Nanobody design against a cupin type-2 domain-containing protein

The target is a cupin type-2 domain-containing protein from unclassified Elusimicrobiota, possibly one domain of the full protein.

Target sequence: MKQSARFGSLAKTAFRTLGTLQVGVLVDGLKGRPISVLRIKMRPRAVHAPLWHARTSEFFTVLEGDQWAKIDGRRRHFKKGDFAFLPPGSVHGFRAGKRGVEVLAVFSPPLDLEHPDIVPQKP

Starting nanobody, numbered sequentially along the chain: QVQLVESGGGLVQAGGSLRLSCAASGYISSIYFMGWYRQAPGKERELVAGIYLSSGDTYYADSVKGRFTISRDNAKNTVYLQMNSLKPEDTAVYYCAAATVLDLGGLYWGQGTQVTVSS

Computed backbone of the complex, before any changes:
């Protein structure tokens, strides 16, 4: 049947560091939820190396700061309020601006941070 | 943190077989994916085959499907690439790589092992 509604505040997000990323889980996709929702931060000028997802689609929108992206070979700047949808197989990498960047990211099917479907592209 | 040691490269005639091995050591509990990349002279490094360690799901480049098989030995923290029906165009340095949940998108690399396929 239907899961219970869930509530929270961004101010209370617990973050874990995963390389160049700080990741806070807003909606955990475990136990059969159809999406996961993450708050992701990158430090100033940090680079997130290119990768793609084997099964998961991603939507992200910029909450603060900015980042440069290379998505399927195309370079694009994302600032507060800009968004992207990334289907499975879409190669994407990012470089945070001088003040860093924070995004809200939604994944469907959910991204499991302990067993991710991420395929690193190349260094 | 994570060390990868490849072995099994060498010279083989076209149509032959080789088996590459990659032993992982160090902080290996966080590794979620291991793969083989190759780099031929004058070309970019490319993913050839990969395996997700928890699910066992595999990926292969189109150029090697049906000829190469990636596998693992959980007890030895070792990943293998069985390469059959080798062609001269498979000639390259083959690198083992590992991805960790502690640094999403990052890779640890081995030193590489040369595979040479003569006609």
């Amino acid at each position: 049947m239907k899961q219970s509604a869930r509530f929270g505040s961004l101010a209370k997000t617990a973050f874990r560091t995963l390389g160049t990323l700080q990741v806070g889980v807003l909606v955990d996709g475990l136990k059969g939820r159809p999406i996961s929702v993450l708050r992701i931060k990158m430090r100033p000028r940090a680079v997130h190396a290119p990768l793609w997802h084997a099964r998961t689609s991603e939507f992200f929108t910029v909450l603060e700061g900015d980042q440069w992206a290379k998505i399927d070979g195309r370079r694009r700047h994302f600032k507060k309020g800009d968004f992207a949808f990334l289907p499975p197989g879409s190669v994407h990498g990012f470089r945070a601006g001088k003040r860093g960047v924070e995004v809200l990211a939604v994944f469907s099917p959910p991204l499991d941070l302990e067993h991710p479907d991420i395929v690193p592209q190349k260094p | 943190q994570v060390q990868l040691v490849e072995s099994g490269g060498g010279l083989v005639q076209a149509g032959g077989s080789l088996r590459l091995s990659c032993a992982a050591s160090g902080y290996i509990s966080s590794i979620y994916f291991m793969g083989w990349y190759r780099q031929a002279p004058g070309k970019e490094r490319e993913l050839v085959a990969g395996i997700y360690l928890s699910s066992g799901d595999t990926y292969y480049a189109d150029s090697v499907k049906g000829r190469f098989t990636i596998s693992r030995d959980n007890a030895k923290n070792t990943v293998y690439l069985q390469m059959n029906s080798l062609k001269p165009e498979d000639t390259a340095v083959y690198y083992c790589a590992a991805a960790t949940v502690l640094d999403l998108g990052g890779l640890y690399w081995g030193q590489g092992t040369q595979v040479t396929v003569s006609s």

None of these binders has been made or tested, and all structures and effects on binding are computed.

Round 1 changes the binder's tyrosine 32 to glycine, in CDR1, and is predicted to weaken binding. Glycine removes an aromatic side chain and adds backbone flexibility. Neither the starting design nor the variant can be placed reliably on the target, so no particular contact can be blamed.

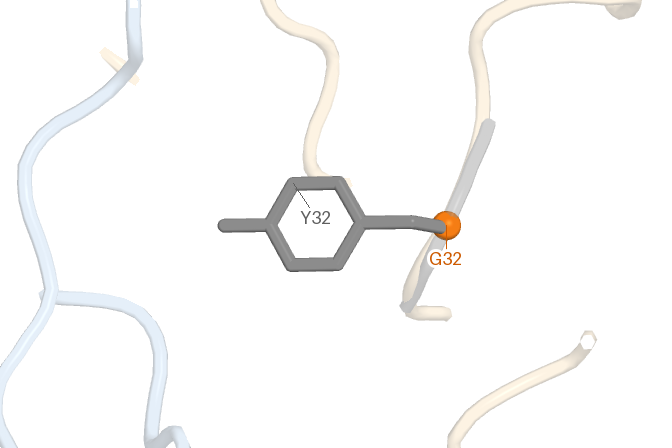
Tyrosine 32 to glycine, with the old binder overlaid on the new pose; old side chains are gray, new ones orange and target residues blue, though none is close enough to draw here. Throughout, dashed lines are the polar contacts of just the one model drawn; a bond that most other predictions lack is treated as absent in the text.

Round 2, leucine 104 to threonine in CDR3, scores below the starting design. A hydrophobic side chain becomes smaller and more polar, but with both poses uncertain, contacts offer no explanation.

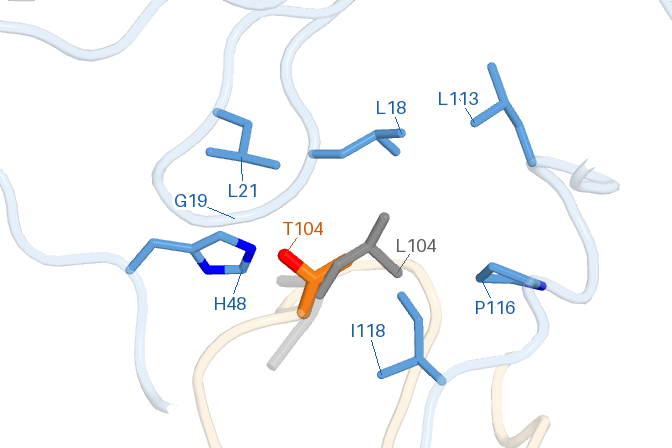
Leucine 104 to threonine, with target residues including Leu18, Leu113, Pro116 and Ile118.

In round 3, valine 101 to methionine is predicted to be harmful. This CDR3 position stays hydrophobic while becoming longer and more flexible, and the binder still has no well-defined placement.

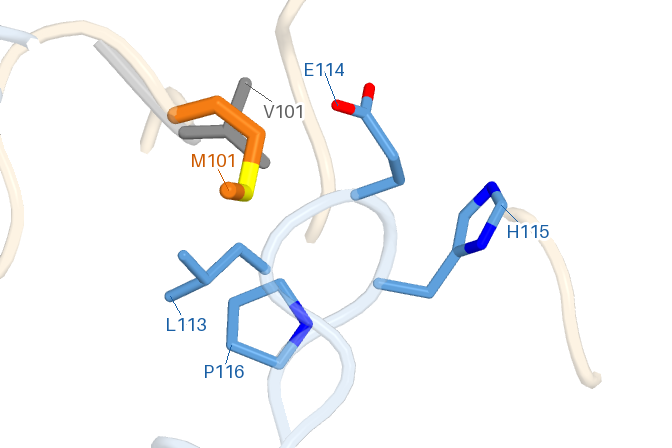
Valine 101 to methionine, with target Leu113, Glu114, His115 and Pro116.

Round 4 takes aspartate 57 to tyrosine in CDR2, which is predicted to destabilize the complex. Trading a negative charge for an aromatic ring leaves the pose unresolved.

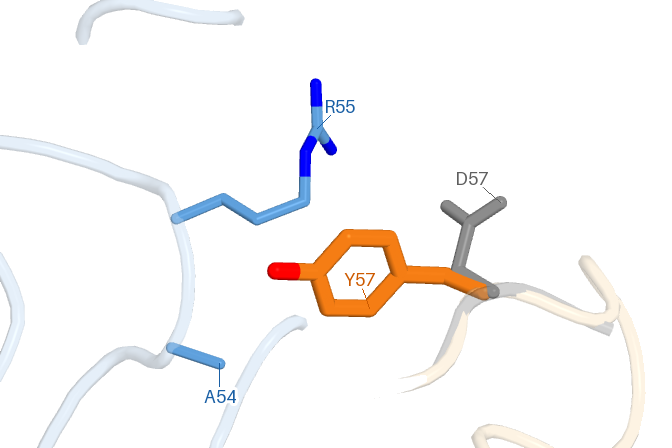
Aspartate 57 to tyrosine, with target Ala54 and Arg55 and the old binder overlaid on the new pose.

Round 5, tyrosine 32 to arginine, also scores below the start. A long, positively charged side chain does no more than glycine to define how the binder sits.

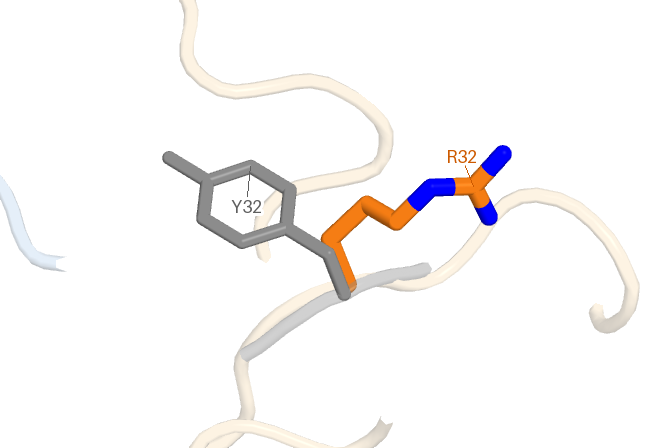
Tyrosine 32 to arginine, with the old binder overlaid on the new pose and no target residue near enough to draw.

Round 6 combines tyrosine 32 to phenylalanine, leucine 102 to asparagine and glycine 105 to lysine, and is predicted to weaken binding. CDR1 keeps its ring while CDR3 becomes more polar. The pose remains uncertain, and the three effects cannot be separated.

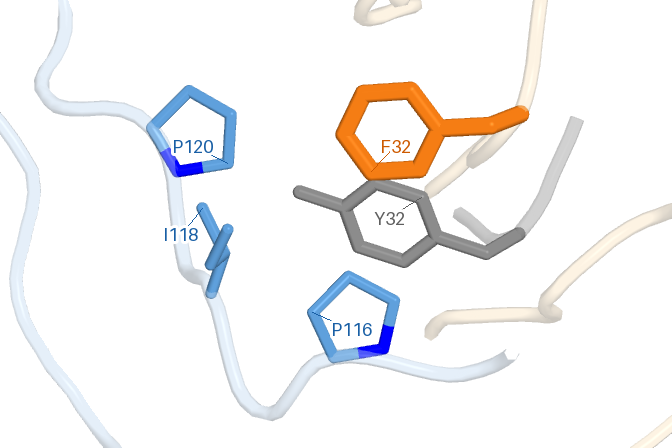
Tyrosine 32 to phenylalanine, with target Pro116, Ile118 and Pro120.

In round 7, tyrosine 32 to leucine, phenylalanine 33 to lysine and aspartate 103 to tyrosine are together predicted to be harmful. CDR1 gives up two rings and CDR3 gains one, again without a dependable pose to interpret.

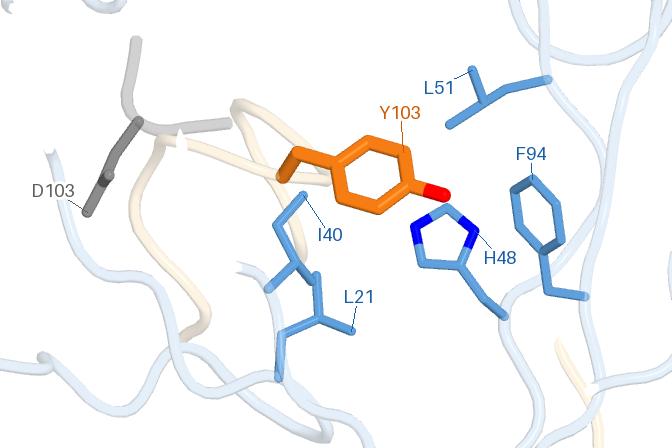
Aspartate 103 to tyrosine, with target residues including Leu21, His48 and Leu51 and the old binder overlaid on the new pose.

Round 8, tyrosine 32 to threonine, scores below the starting design, which remains the best design so far. The pose is still unsettled. Glycine, arginine and threonine have each done worse alone, suggesting that tyrosine's size or ring is useful here.

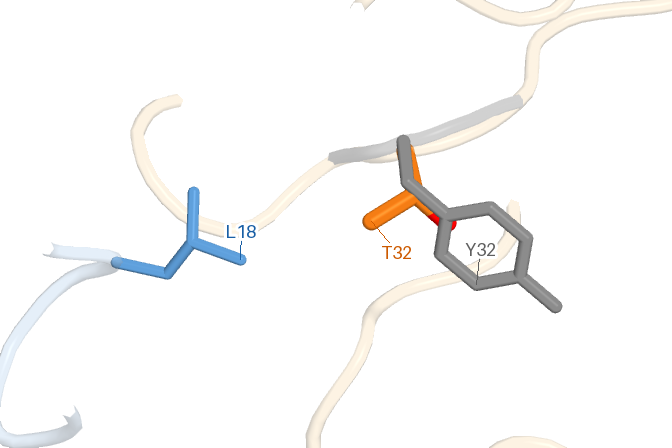
Tyrosine 32 to threonine, with target Leu18 and the old binder overlaid on the new pose.

Round 9 changes serine 54 to histidine in CDR2 and is predicted to strengthen binding. The binder now takes a well-defined position, with its His54 resting against the target's His115. An imidazole ring reaches farther and offers more surface than serine, which may help anchor the loop. This variant becomes the best design so far.

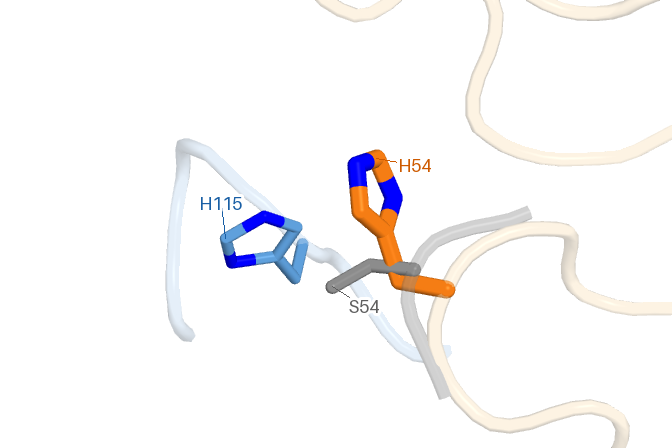
Serine 54 to histidine, with target His115.

Round 10, aspartate 103 to asparagine, is predicted to destabilize the complex. The binder's Asp103 lies against target Gly19, and with asparagine the pose becomes uncertain again. Since the two side chains are nearly the same size, charge or hydrogen-bonding pattern may matter, although no salt bridge is seen to explain it.

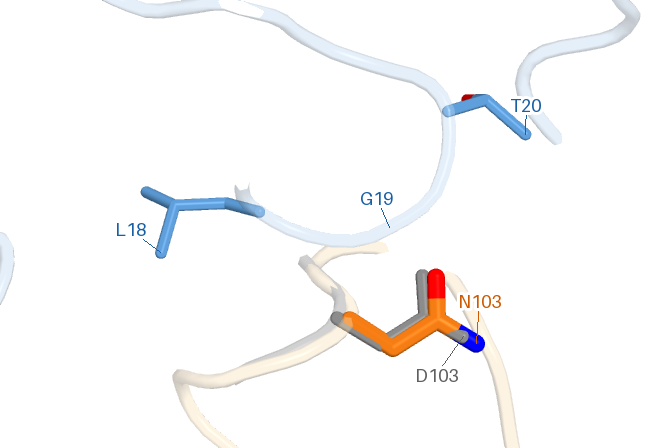
Aspartate 103 to asparagine, with target Leu18, Gly19 and Thr20.

In round 11, alanine 99 to phenylalanine scores far below the best design so far. The small Ala99 in CDR3 sits against target Pro120, while the variant has no reliable placement. A phenyl ring probably needs more room than this spot provides.

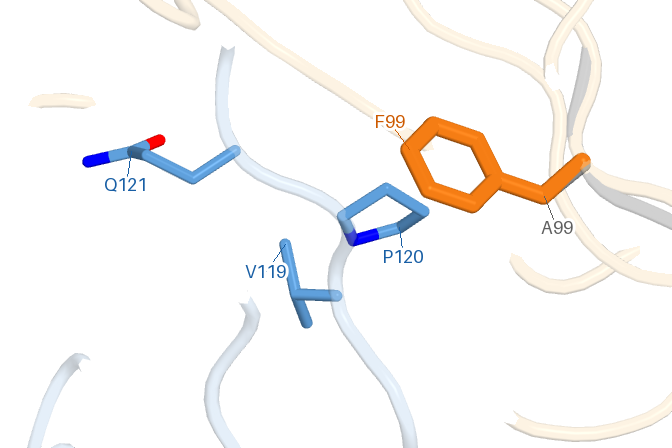
Alanine 99 to phenylalanine, with target Val119, Pro120 and Gln121 and the variant overlaid on the earlier pose.

Round 12 changes aspartate 103 to arginine and is predicted to weaken binding greatly. The defined pose, with its contact to target Gly19, is lost once more. Removing the negative charge was already unfavorable, and reversing it while adding bulk appears to suit this position even less.

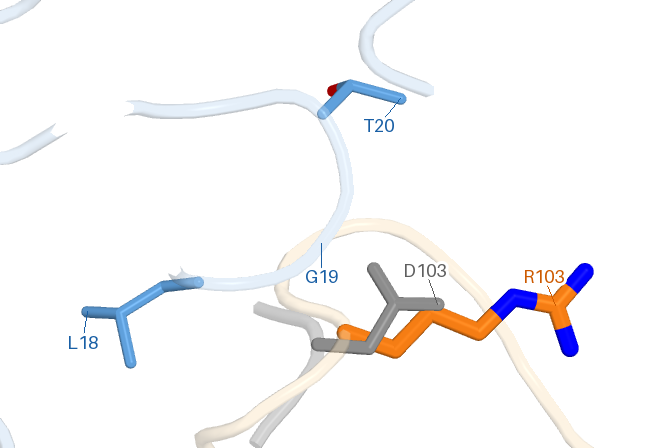
Aspartate 103 to arginine, with target Leu18, Gly19 and Thr20.

Round 13 brings together tyrosine 59 to lysine, aspartate 103 to glutamate and glycine 105 to aspartate, and is predicted to be very harmful. Beforehand, the binder's Tyr59 leans on target Trp52, Asp103 meets Gly19, and Gly105 grazes His48, Ala49, Leu51 and Pro120. Afterward the pose is undetermined. Losing an aromatic contact, lengthening the acid and placing a charge beside a largely nonpolar patch are all plausible causes.

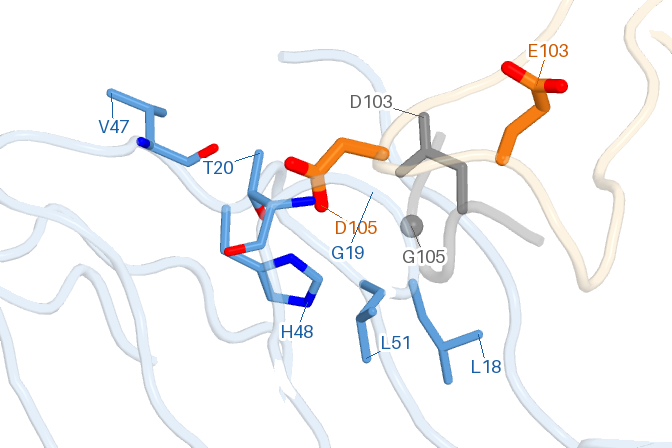
Aspartate 103 to glutamate and glycine 105 to aspartate, with target residues including Gly19, His48 and Leu51 and the variant overlaid on the earlier pose.

Round 14, tyrosine 52 to isoleucine in CDR2, scores far above the best design so far and replaces it, keeping His54. The binder's Tyr52 lay against target Asp117 and Ile118 and hydrogen-bonded to their backbone, whereas Ile52 keeps only a contact with Asp117.

The gains appear elsewhere. Binder Tyr59 now reaches target Ala54 and Val119, and framework Arg45 meets target Pro123, although Ala99 leaves Pro120. The rigid tyrosine ring may have kept the target's C-terminal stretch from settling against the rest of the binder. Hydrogen bonds at one position can thus be worth giving up for a better overall fit.

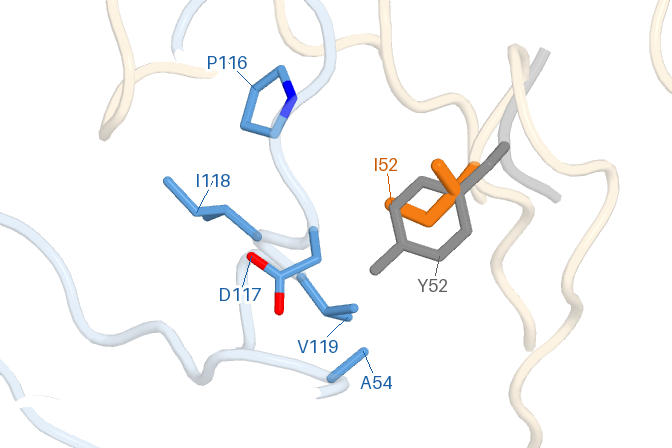
Tyrosine 52 to isoleucine, with target Ala54 and Pro116 through Val119.

In round 15, leucine 102 to serine is predicted to be harmless, with no clear gain, and is not kept. The binder's Leu102 only skims target Thr17, Leu18 and Gly19. Ser102 forms a main-chain hydrogen bond with Gly19, and binder Leu104 gains a contact with target Pro116. That hydrogen bond uses no side-chain atoms, and the leucine side chain appears to have contributed little.

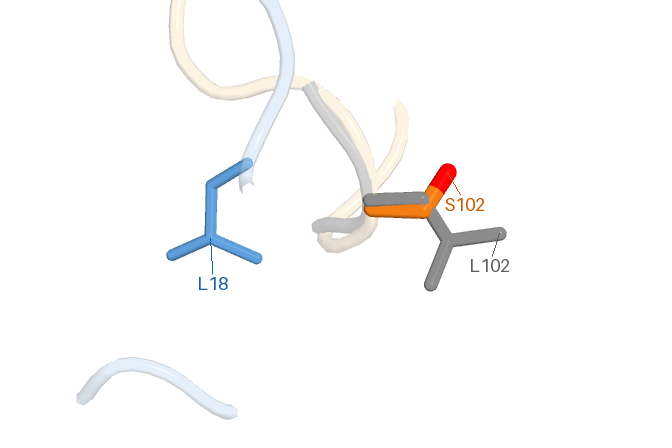
Leucine 102 to serine, with target Leu18.

Round 16 combines isoleucine 52 to arginine, serine 55 to threonine and glycine 105 to valine, and is predicted to stabilize the complex. All three substitutions pass into the best design so far. Arg52 keeps the contact with target Asp117, adds a salt bridge to it, and hydrogen-bonds to the backbone of His115 and Pro116. A flexible side chain with a positive tip suits this arrangement of an acid and nearby carbonyls. Position 55 has no consistent contact as either serine or threonine.

Where Gly105 only brushed target His48, Ala49 and Leu51, Val105 nestles against Leu21 and Leu51, a natural match of hydrophobic groups. Binder Leu104 also gains contacts with target Leu113 and Pro116. Meanwhile Tyr32 loses its hydrogen bond to the backbone of target Ile118, and Asp103 loosens from Gly19. Arg52 and Val105 are both plausible sources of the gain, but neither is tested alone.

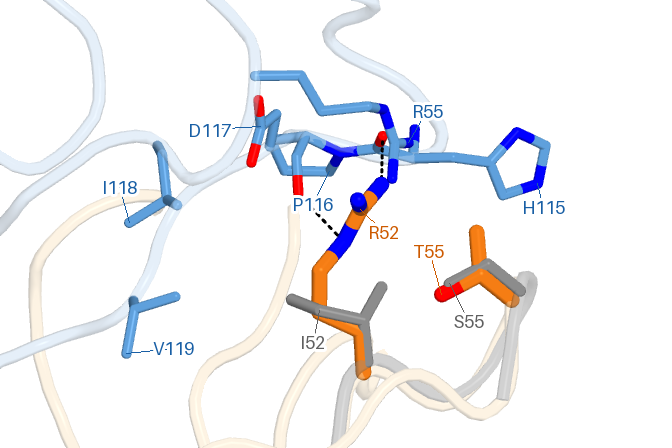
Isoleucine 52 to arginine and serine 55 to threonine, with target Arg55 and His115 through Val119.

Round 17 makes tyrosine 32 to aspartate, leucine 102 to tryptophan and aspartate 103 to asparagine, and is predicted to destabilize the complex severely. Tyr32 rested on target Pro116 and Ile118, while Asp32 only grazes Glu114 and His115. Trp102, replacing a marginal leucine, now lies against target Leu18, Leu113, Pro116 and Ile118 and hydrogen-bonds to the backbone of Leu113. Asn103 loses even the light contacts that aspartate made.

The pose shifts as well. Binder Arg52 trades its hydrogen bonds to the backbone of target His115 and Pro116 for one to Ile118, Arg45 leaves target Pro123, and Leu104 picks up Pro120. The tryptophan's many contacts may come at the expense of the existing fit, but other substitutions at 32 and the same one at 103 have already done poorly alone, so the cause stays open.

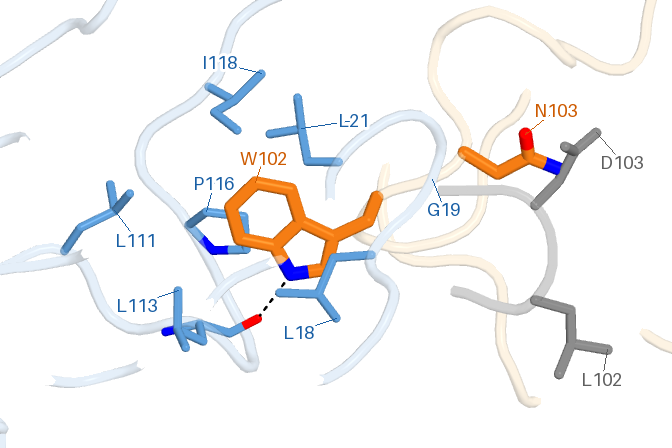
Leucine 102 to tryptophan and aspartate 103 to asparagine, with target residues including Leu18, Leu113, Pro116 and Ile118 and the old binder overlaid on the new pose.

Round 18, leucine 102 to tyrosine, scores about level with the best design so far and is not kept. Like leucine, tyrosine only skims target Thr17, Leu18 and Gly19. Binder Asp103 regains its contact with Gly19, while Leu104 loses target Leu113. With serine and tyrosine both neutral, position 102 appears to be a tolerant edge of the interface.

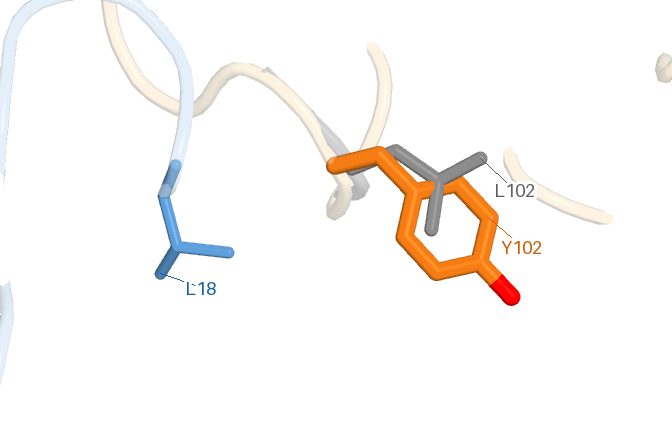
Leucine 102 to tyrosine, with target Leu18.

The best design overall comes from round 16 and differs from the start by Arg52, His54, Thr55 and Val105. It scores far above the starting design and has a confidently predicted interface.

Final sequence: QVQLVESGGGLVQAGGSLRLSCAASGYISSIYFMGWYRQAPGKERELVAGIRLHTGDTYYADSVKGRFTISRDNAKNTVYLQMNSLKPEDTAVYYCAAATVLDLVGLYWGQGTQVTVSS

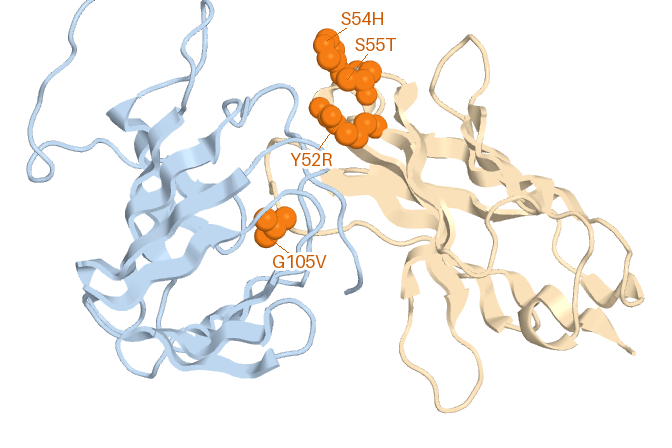
The final complex, with the target in pale blue, the binder in pale orange and side chains that differ from the start as orange spheres.

The predictions favor a binder that holds the target's C-terminal stretch, from Leu113 to Pro123, along its length. At target His115 and Asp117, they favor a ring at binder position 54 and a replacement for tyrosine at 52. Isoleucine there gives the largest isolated gain, while arginine supplies a salt bridge and backbone hydrogen bonds in the best combination.

Much of the remaining interface calls for aromatic or aliphatic side chains. Binder Tyr32 and Leu104 cover target Pro116 and Ile118, with Leu104 also reaching Leu18 and Leu113, and Val101 meets Glu114 and Pro116. Binder Phe33 lies on target Val119 and Pro120, Leu107 on Pro120, Tyr59 on Trp52, Ala54 and Val119, and Val105 on Leu21 and Leu51.

The framework holds the end of the target chain in the model, although none of these positions is varied. Binder Tyr37 and Leu47 hydrogen-bond to the backbone of target Pro120 and Gln121 respectively, Glu44 pairs with Lys122, and Arg45 and Trp109 contact Pro123.

The predictions argue against a bulky ring at binder position 99, against replacing Tyr32 or Asp103, and against methionine at 101, threonine at 104 or tyrosine at 57, though several of these results come from uncertain poses. Charges at 33, 59 and 105 appear only in unfavorable combinations, so the case against them is weaker. Position 102 accepts serine or tyrosine, with no predicted benefit from either.